Q: A tryptophan stands out at this site on the target, a PTS EIIB type-3 domain-containing protein from Lactobacillaceae. What should I know before following a 68-residue minibinder designed against it?

The target sequence is: MLFYKYQLSTGDAIMKNVLLVCGQGISSQLFLGEAKRTAETQRVPLHFSATSLMEVTPELLAEQDLVLLAPQVAYQAKMRAKIGDQVQTAPIPNDIYGWLNSQALVKYACHQLNFAPAAVTVAY

The starting binder is: NDDLESMSPEDAEREVRRFKRLAKLLFAEMRRDLRAAGEMSPAEIERFVDSFDKIAEGRIAQIRKAGQ

Co-folded model of the target and the binder:
């Protein structure tokens, strides 16, 4: 019986790059710090970064596996045009964003990525 | 694991003050972003932000409950 965490230890897991985008970067920077700490504590192989809508470039997007949008920018036509179909993109749910809920954000990011990290199968 | 399980009344008050500061910054950014986009009327912007204000009040109530 193989323990998957040996095969895909945190160091061996494919790190996924998650970019948080808001309009100005102030609230996303605050959320970013909590999200990084949560991912480390829970041993989730997500690398969070944050930027403002104005600083998004194709080069930055090319580095990302997932882009998460603050609710106030998620539905703007300018945002859709700027990101296009280059990378998987999703809005942050209102309750996650409004609570600044970093634990839920990390879980949401994993769900969006269809992430199956070193899934620890609890063998009985 | 549960950040809100239980805390001293002093710690709960401190967390409420911290969260209120963050929420204030959050709402100010939301208004600015929505205004700059030009896709919503002023009334629509305030309804949008108000929905998040209600979410934040729920968080504050939960933190206070954790302080017993």
């Amino acid at each position: 019986m193989l323990f998957y965490k040996y095969q895909l230890s945190t160091g061996d897991a494919i790190m996924k790059n998650v970019l948080l985008v808001c309009g100005q970067g102030i609230s996303s920077q605050l959320f970013l710090g909590e999200a990084k700490r949560t991912a480390e504590t829970q041993r989730v192989p997500l690398h969070f970064s944050a930027t403002s809508l104005m600083e998004v470039t194709p080069e930055l997007l090319a580095e990302q596996d997932l882009v998460l949008l603050a609710p106030q920018v998620a539905y703007q036509a300018k945002m859709r045009a700027k990101i296009g179909d280059q990378v998987q993109t999703a809005p942050i749910p209102n309750d996650i964003y409004g609570w600044l809920n970093s634990q839920a954000l990390v879980k949401y990011a994993c769900h969006q990525l269809n992430f199956a990290p070193a899934a620890v199968t609890v063998a009985y | 694991n549960d950040d809100l399980e239980s805390m001293s009344p002093e710690d709960a008050e401190r967390e409420v003050r911290r969260f209120k500061r963050l929420a204030k910054l959050l709402f100010a950014e939301m208004r600015r972003d929505l205004r700059a986009a030009g896709e919503m009327s002023p009334a629509e912007i305030e309804r949008f932000v108000d929905s998040f204000d209600k979410i934040a009040e729920g968080r504050i109530a939960q933190i206070r409950k954790a302080g017993q």

A: All structures and outcomes here are computed, with each substitution's effect inferred from a predicted interface rather than measured. The binder meets the site, which includes the target's Trp99, with two helices. Each variant is compared with the reference, the best design so far.

Q: What does Arg59 to Asp do in the binder's second helix?

A: It is predicted to destabilize the complex greatly. Arg59 lies against the target's Trp99, whereas the Asp variant has no reliable bound arrangement. A long, positive side chain probably suits the aromatic ring better than a short, negative one.

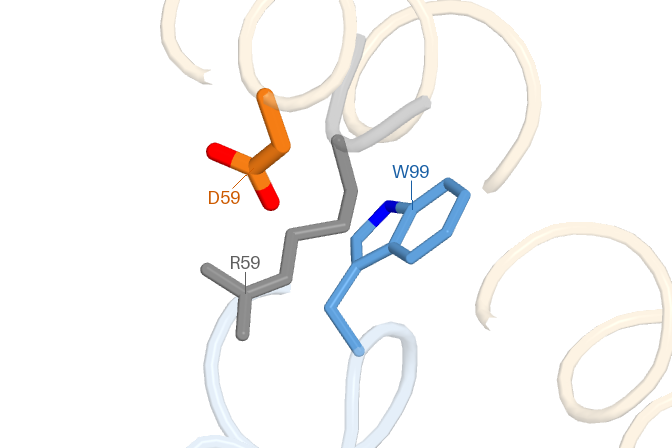
Arg59 to Asp beside the target's Trp99, with the old side chain gray, the new one orange and target residues blue. Only one of the repeated predictions is pictured each time, with dashes for its possible hydrogen bonds; the text counts only contacts that most of the models share.

Q: And Met30 to Leu, in the first helix?

A: This is predicted to destabilize the complex. Met30 touches the target's Gln72 and Tyr97, but leucine keeps only Gln72, perhaps because it is shorter and branched. The binder's Asp33 also loses its backbone hydrogen bond with the target's Gly23.

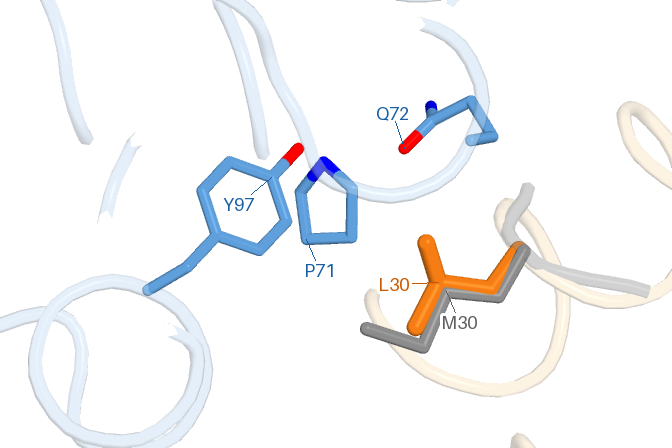
Met30 to Leu near the target's Pro71, Gln72 and Tyr97.

Q: What about Leu22 to Gln, Glu29 to Lys and Leu34 to Gly together?

A: They are predicted to destabilize the complex severely, leaving its geometry uncertain. In the reference, Leu22 meets the target's Leu30 and Leu100, Glu29 hydrogen-bonds to its Ile26 and Ser27, and Leu34 touches its Gln72. Lost hydrophobic packing and the charge reversal could both contribute.

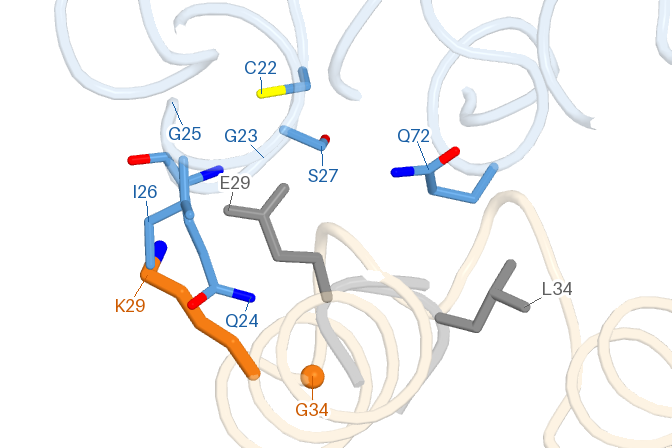
Glu29 to Lys and Leu34 to Gly, overlaid on the reference pose, near the target's Cys22 to Ser27 stretch and Gln72.

Q: How does Phe27 to Met fare?

A: It is predicted to stabilize the complex, and becomes the reference. Neither side chain keeps steady contact with the target, so the effect seems indirect. Hydrogen bonding to the target's Ser27 shifts, with Leu22 gaining a backbone bond and Glu29 losing a bond, but this hardly settles the cause.

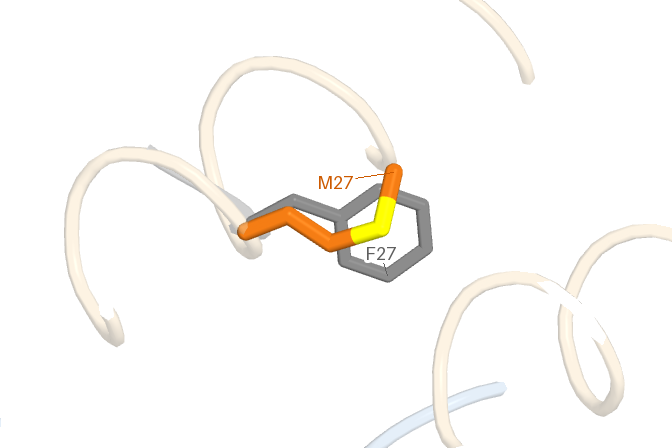
Phe27 to Met, with no target residue close enough to draw.

Q: What if Glu29 goes to Leu?

A: The substitution is predicted to destabilize the complex. Glu29 hydrogen-bonds to the target's Ser28 and the backbone of its Ile26 and Ser27. Leucine touches Ile26 and Ser27 but cannot form these bonds. They lie at the start of a target helix, where exposed backbone NH groups typically welcome a carboxylate.

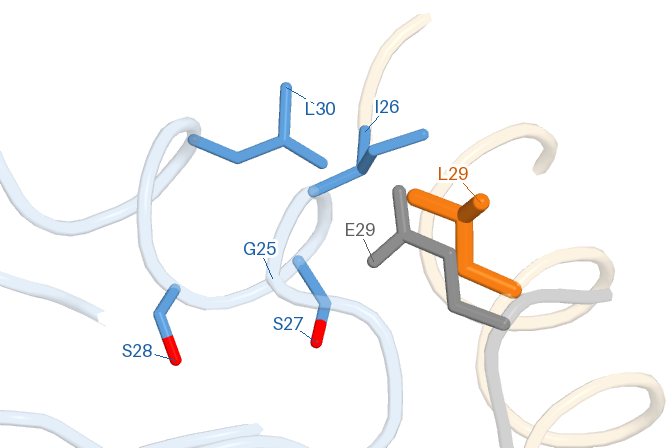
Glu29 to Leu beside the target's Gly25, Ile26, Ser27, Ser28 and Leu30.

Q: Does Arg32 to Tyr matter?

A: Predicted stability is essentially unchanged, so the reference stays. Arginine's hydrogen bond to the backbone of the target's Gln24 disappears, and tyrosine finds no lasting partner.

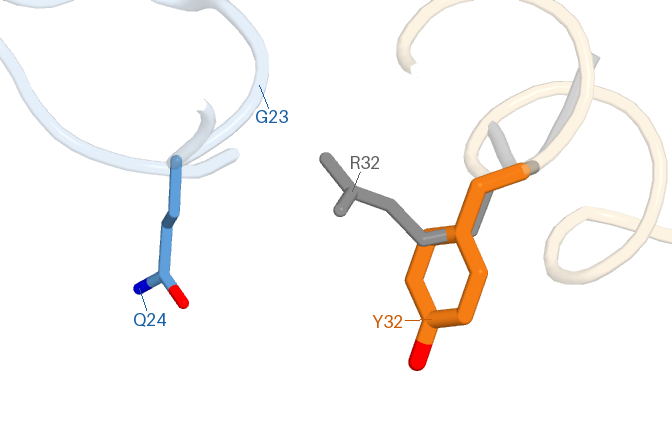
Arg32 to Tyr near the target's Gly23 and Gln24.

Q: And Glu39 to Tyr, in the loop between the binder's helices?

A: The prediction is neutral, and Glu39 is retained. Both residues touch the target's Gln76. Tyrosine trades a hydrogen bond to the target's Ala77 backbone for packing against its Tyr75, possibly an even exchange.

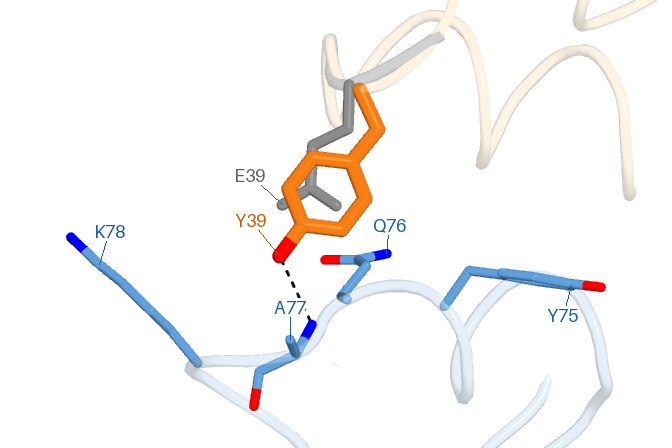
Glu39 to Tyr beside the target's Tyr75, Gln76, Ala77 and Lys78.

Q: What about Arg32 to Glu?

A: Predicted stability holds level, and the reference stands. The bond to the target's Gln24 is lost again, suggesting that neither it nor the positive charge contributes much.

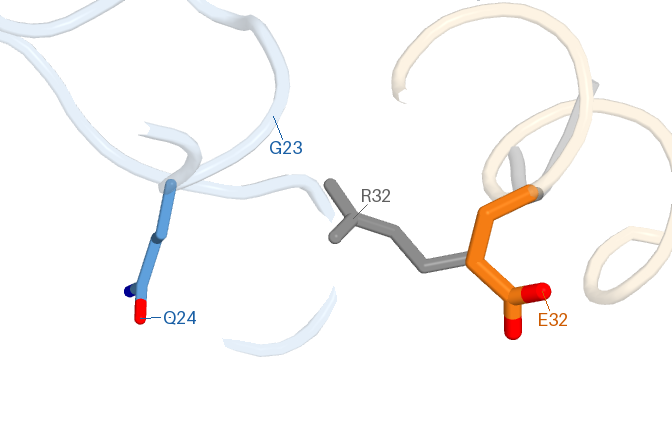
Arg32 to Glu near the target's Gly23 and Gln24.

Q: What follows from Leu26 to Trp?

A: It is predicted to destabilize the complex sharply. Leu26 nestles among the target's Ser27, Tyr97 and Leu100. Tryptophan keeps those neighbours and adds Gly98, but backbone hydrogen bonds from binder positions 22 and 26 to Ser27 vanish. The bulky ring may displace the helix.

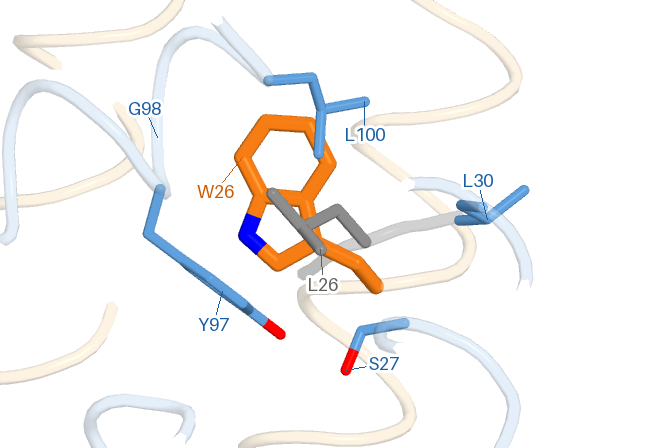
Leu26 to Trp among the target's Ser27, Leu30, Tyr97, Gly98 and Leu100.

Q: How about Asp2 to Glu, Lys20 to Arg and Met30 to Gln?

A: Together they are predicted to stabilize the complex, and all three carry forward. Positions 2 and 20 make no steady target contact. Gln30 preserves methionine's packing against the target's Gln72 and Tyr97 and adds a hydrogen bond to Gln72, while Arg18 loses its salt bridge with the target's Glu34. The new bond is a plausible cause, though no variant isolates it.

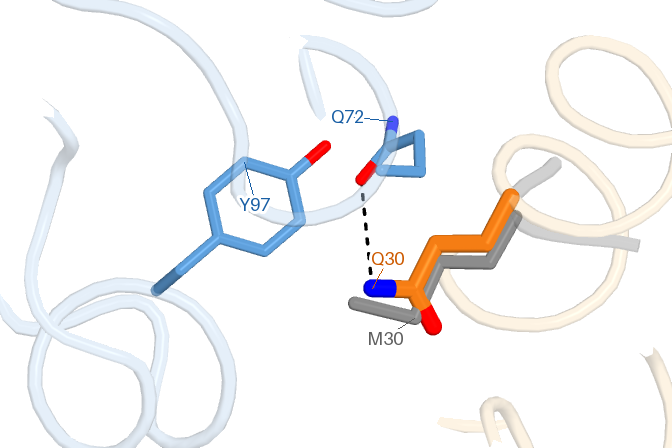
Met30 to Gln beside the target's Gln72 and Tyr97.

Q: And Leu34 to Phe, Phe48 to Tyr and Arg59 to Gln?

A: This set is predicted to destabilize the complex heavily, and no dependable binding mode emerges. The original residues cover the target's Gln72, Pro71 and Trp99. Crowding around Gln72 or losing arginine beside Trp99 could be responsible.

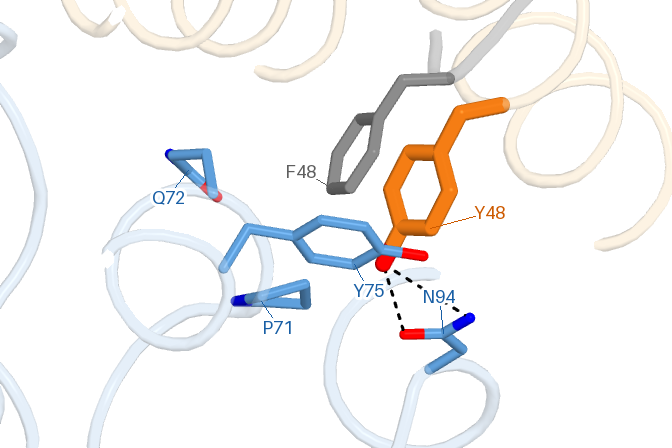
Phe48 to Tyr near the target's Pro71, Gln72, Tyr75 and Asn94.

Q: What happens with Phe19 to Leu, Leu22 to Lys and Asp33 to Ala?

A: The combination is predicted to destabilize the complex. Leu19 still touches the target's Trp99. Lys22 gains a salt bridge with the target's Glu34, as does Arg18, but gives up its Leu30 and Ser27. Ala33 cannot keep aspartate's hydrogen bonds to the target's Gly23 and Gln72, and Ile55 and Gln62 lose hold of Trp99. The salt bridges apparently do not compensate.

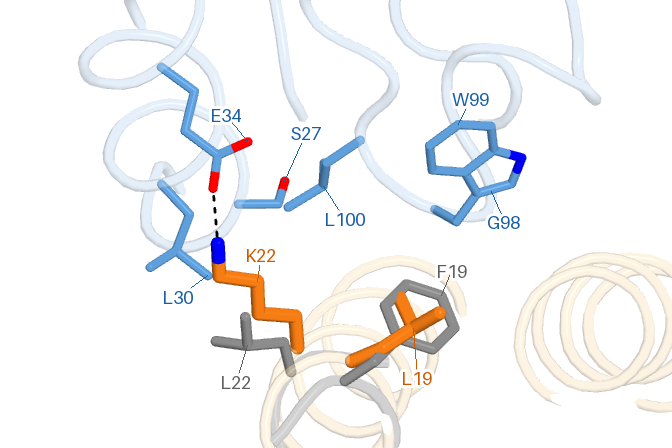
Leu22 to Lys and Phe19 to Leu near the target's Ser27, Leu30, Glu34, Gly98, Trp99 and Leu100.

Q: What of Asp33 to His, Phe48 to Leu and Arg59 to Lys?

A: They are predicted to destabilize the complex drastically, with no trustworthy placement of the binder. They alter the hydrogen bonds to the target's Gly23 and Gln72, the aromatic cover on its Pro71 and the contact with its Trp99. Keeping a positive charge at 59 is not enough in this combination.

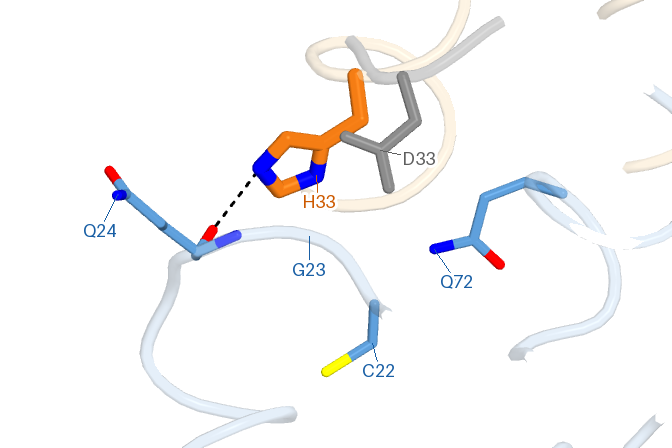
Asp33 to His beside the target's Cys22, Gly23, Gln24 and Gln72.

Q: And Glu29 to Ser, Ile55 to Thr and Arg59 to Gly?

A: These are predicted to destabilize the complex greatly, leaving the docking unresolved. Serine is probably too short for Glu29's bonds to the target's Ile26, Ser27 and Ser28. Ile55 lies along the target's Asn94, Asp95, Gly98 and Trp99, where threonine offers less hydrophobic surface, and glycine removes Arg59's side chain entirely. Their separate effects are unknown.

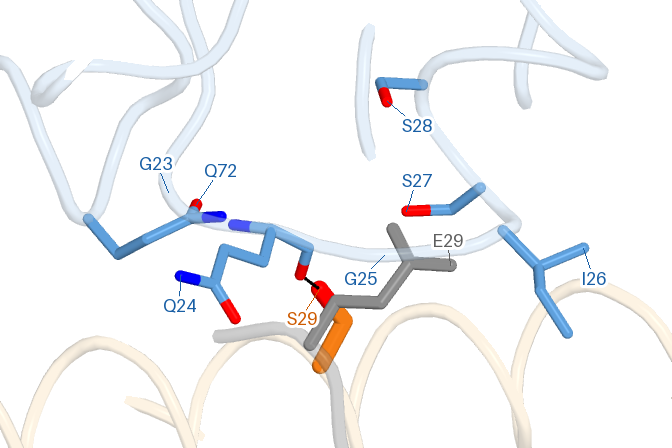
Glu29 to Ser near the target's Gly23 to Ser28 stretch and Gln72.

Q: How do Ser6 to Pro, Ala36 to Arg and Gln62 to Ala fare?

A: Jointly they are predicted to stabilize the complex, giving a new reference. Position 6, in a loop, stays clear of the target, and Arg36 only grazes the target's Met54. Ala62 makes less contact with the target's Trp99 than glutamine does, and Ile55 stops packing against it. These contacts do not explain the gain.

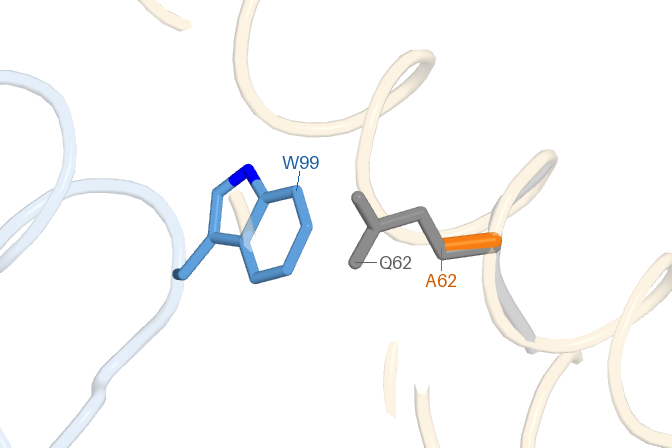
Gln62 to Ala beside the target's Trp99.

Q: What about Leu22 to Asp, Gln30 to Met and Phe52 to Tyr?

A: They are predicted to destabilize the complex strongly. Asp22 still touches the target's Leu30 but loses its Leu100 and Ser27, and Met30 forfeits the hydrogen bond to its Gln72. Tyr52 keeps phenylalanine's packing and adds a bond to the target's Asn94. A charge against a hydrophobic patch is a likely liability, though the substitutions cannot be separated.

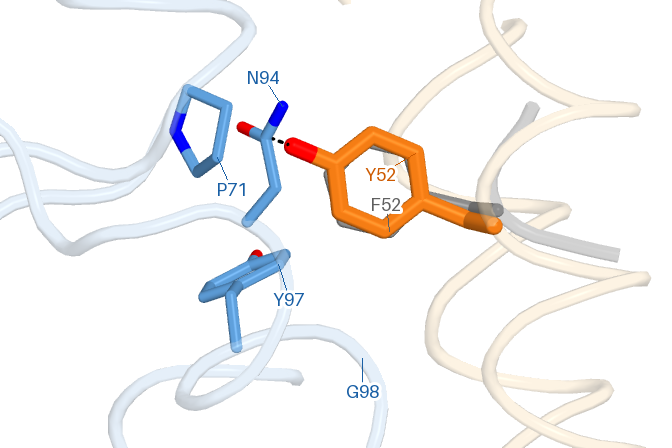
Phe52 to Tyr among the target's Pro71, Asn94, Tyr97 and Gly98.

Q: And Gln30 to Ile, Phe52 to His and Arg59 to Trp?

A: The trio is predicted to destabilize the complex severely, and no credible bound structure results. Isoleucine cannot hydrogen-bond to the target's Gln72, histidine brings polarity to its Pro71 and Tyr97, and tryptophan replaces an arginine that now also bonds to its Trp99 backbone. Any could contribute.

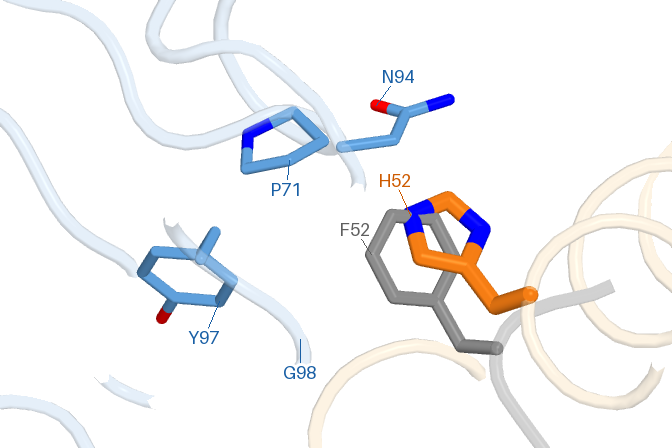
Phe52 to His near the target's Pro71, Asn94, Tyr97 and Gly98.

Q: What does Ala62 to Val do?

A: Predicted stability scarcely moves, so alanine stays. Valine rests more fully against the target's Trp99, but extra contact from this position seems to add little.

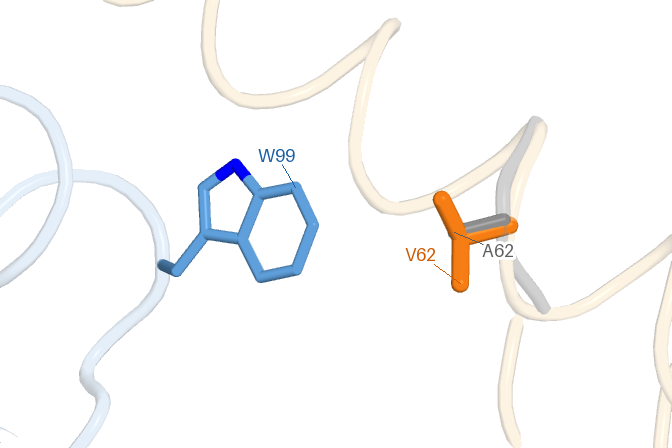
Ala62 to Val beside the target's Trp99.

Q: And Phe52 to Ser?

A: It is predicted to destabilize the complex greatly. Phe52 spans the target's Pro71, Asn94, Tyr97 and Gly98, while serine holds none steadily. Gln30 also loses the target's Tyr97, and Glu29 loses backbone bonds with its Ser27 and Ser28, suggesting that the ring helps seat both binder helices.

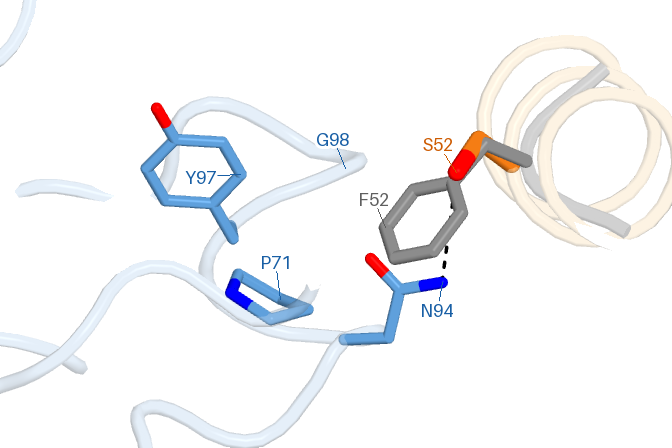
Phe52 to Ser among the target's Pro71, Asn94, Tyr97 and Gly98.

Q: Which design comes out best?

A: The one combining Asp2 to Glu, Ser6 to Pro, Lys20 to Arg, Phe27 to Met, Met30 to Gln, Ala36 to Arg and Gln62 to Ala. Its confidently modelled complex is predicted to be far more stable than the starting one.

Its sequence is: NEDLEPMSPEDAEREVRRFRRLAKLLMAEQRRDLRRAGEMSPAEIERFVDSFDKIAEGRIAAIRKAGQ

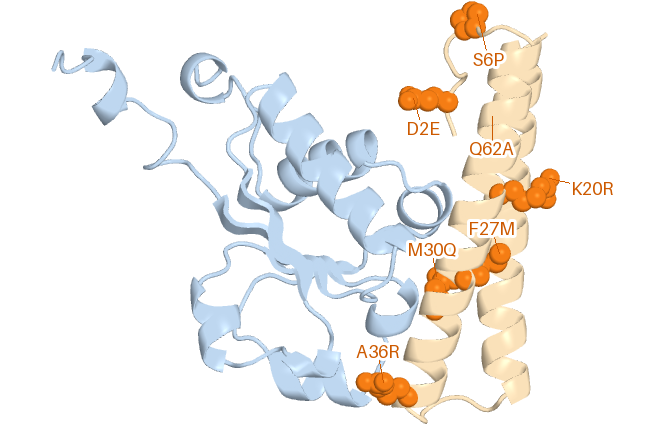
The final complex, with the target pale blue, the binder pale orange and side chains that differ from the start as orange spheres.

Q: What does this target want from a binder?

A: The predictions favor phenylalanine at 52 over the target's Pro71 and Tyr97, arginine at 59 against its Trp99, leucine at 26 beside its Leu100, and glutamate at 29 bonding to its Ile26, Ser27 and Ser28. Evidence from combined substitutions, which is less certain, supports glutamine at 30 and aspartate at 33 bonding to the target's Gln72, and hydrophobic residues at 22, 34, 48 and 55. Positions 32, 39 and 62 tolerate the alternatives tried.

The predictions argue against shrinking 52, enlarging 26, making 59 acidic, or placing leucine at 29 or 30. Added contacts do not reliably help, especially when they cost existing hydrogen bonds to the target's backbone.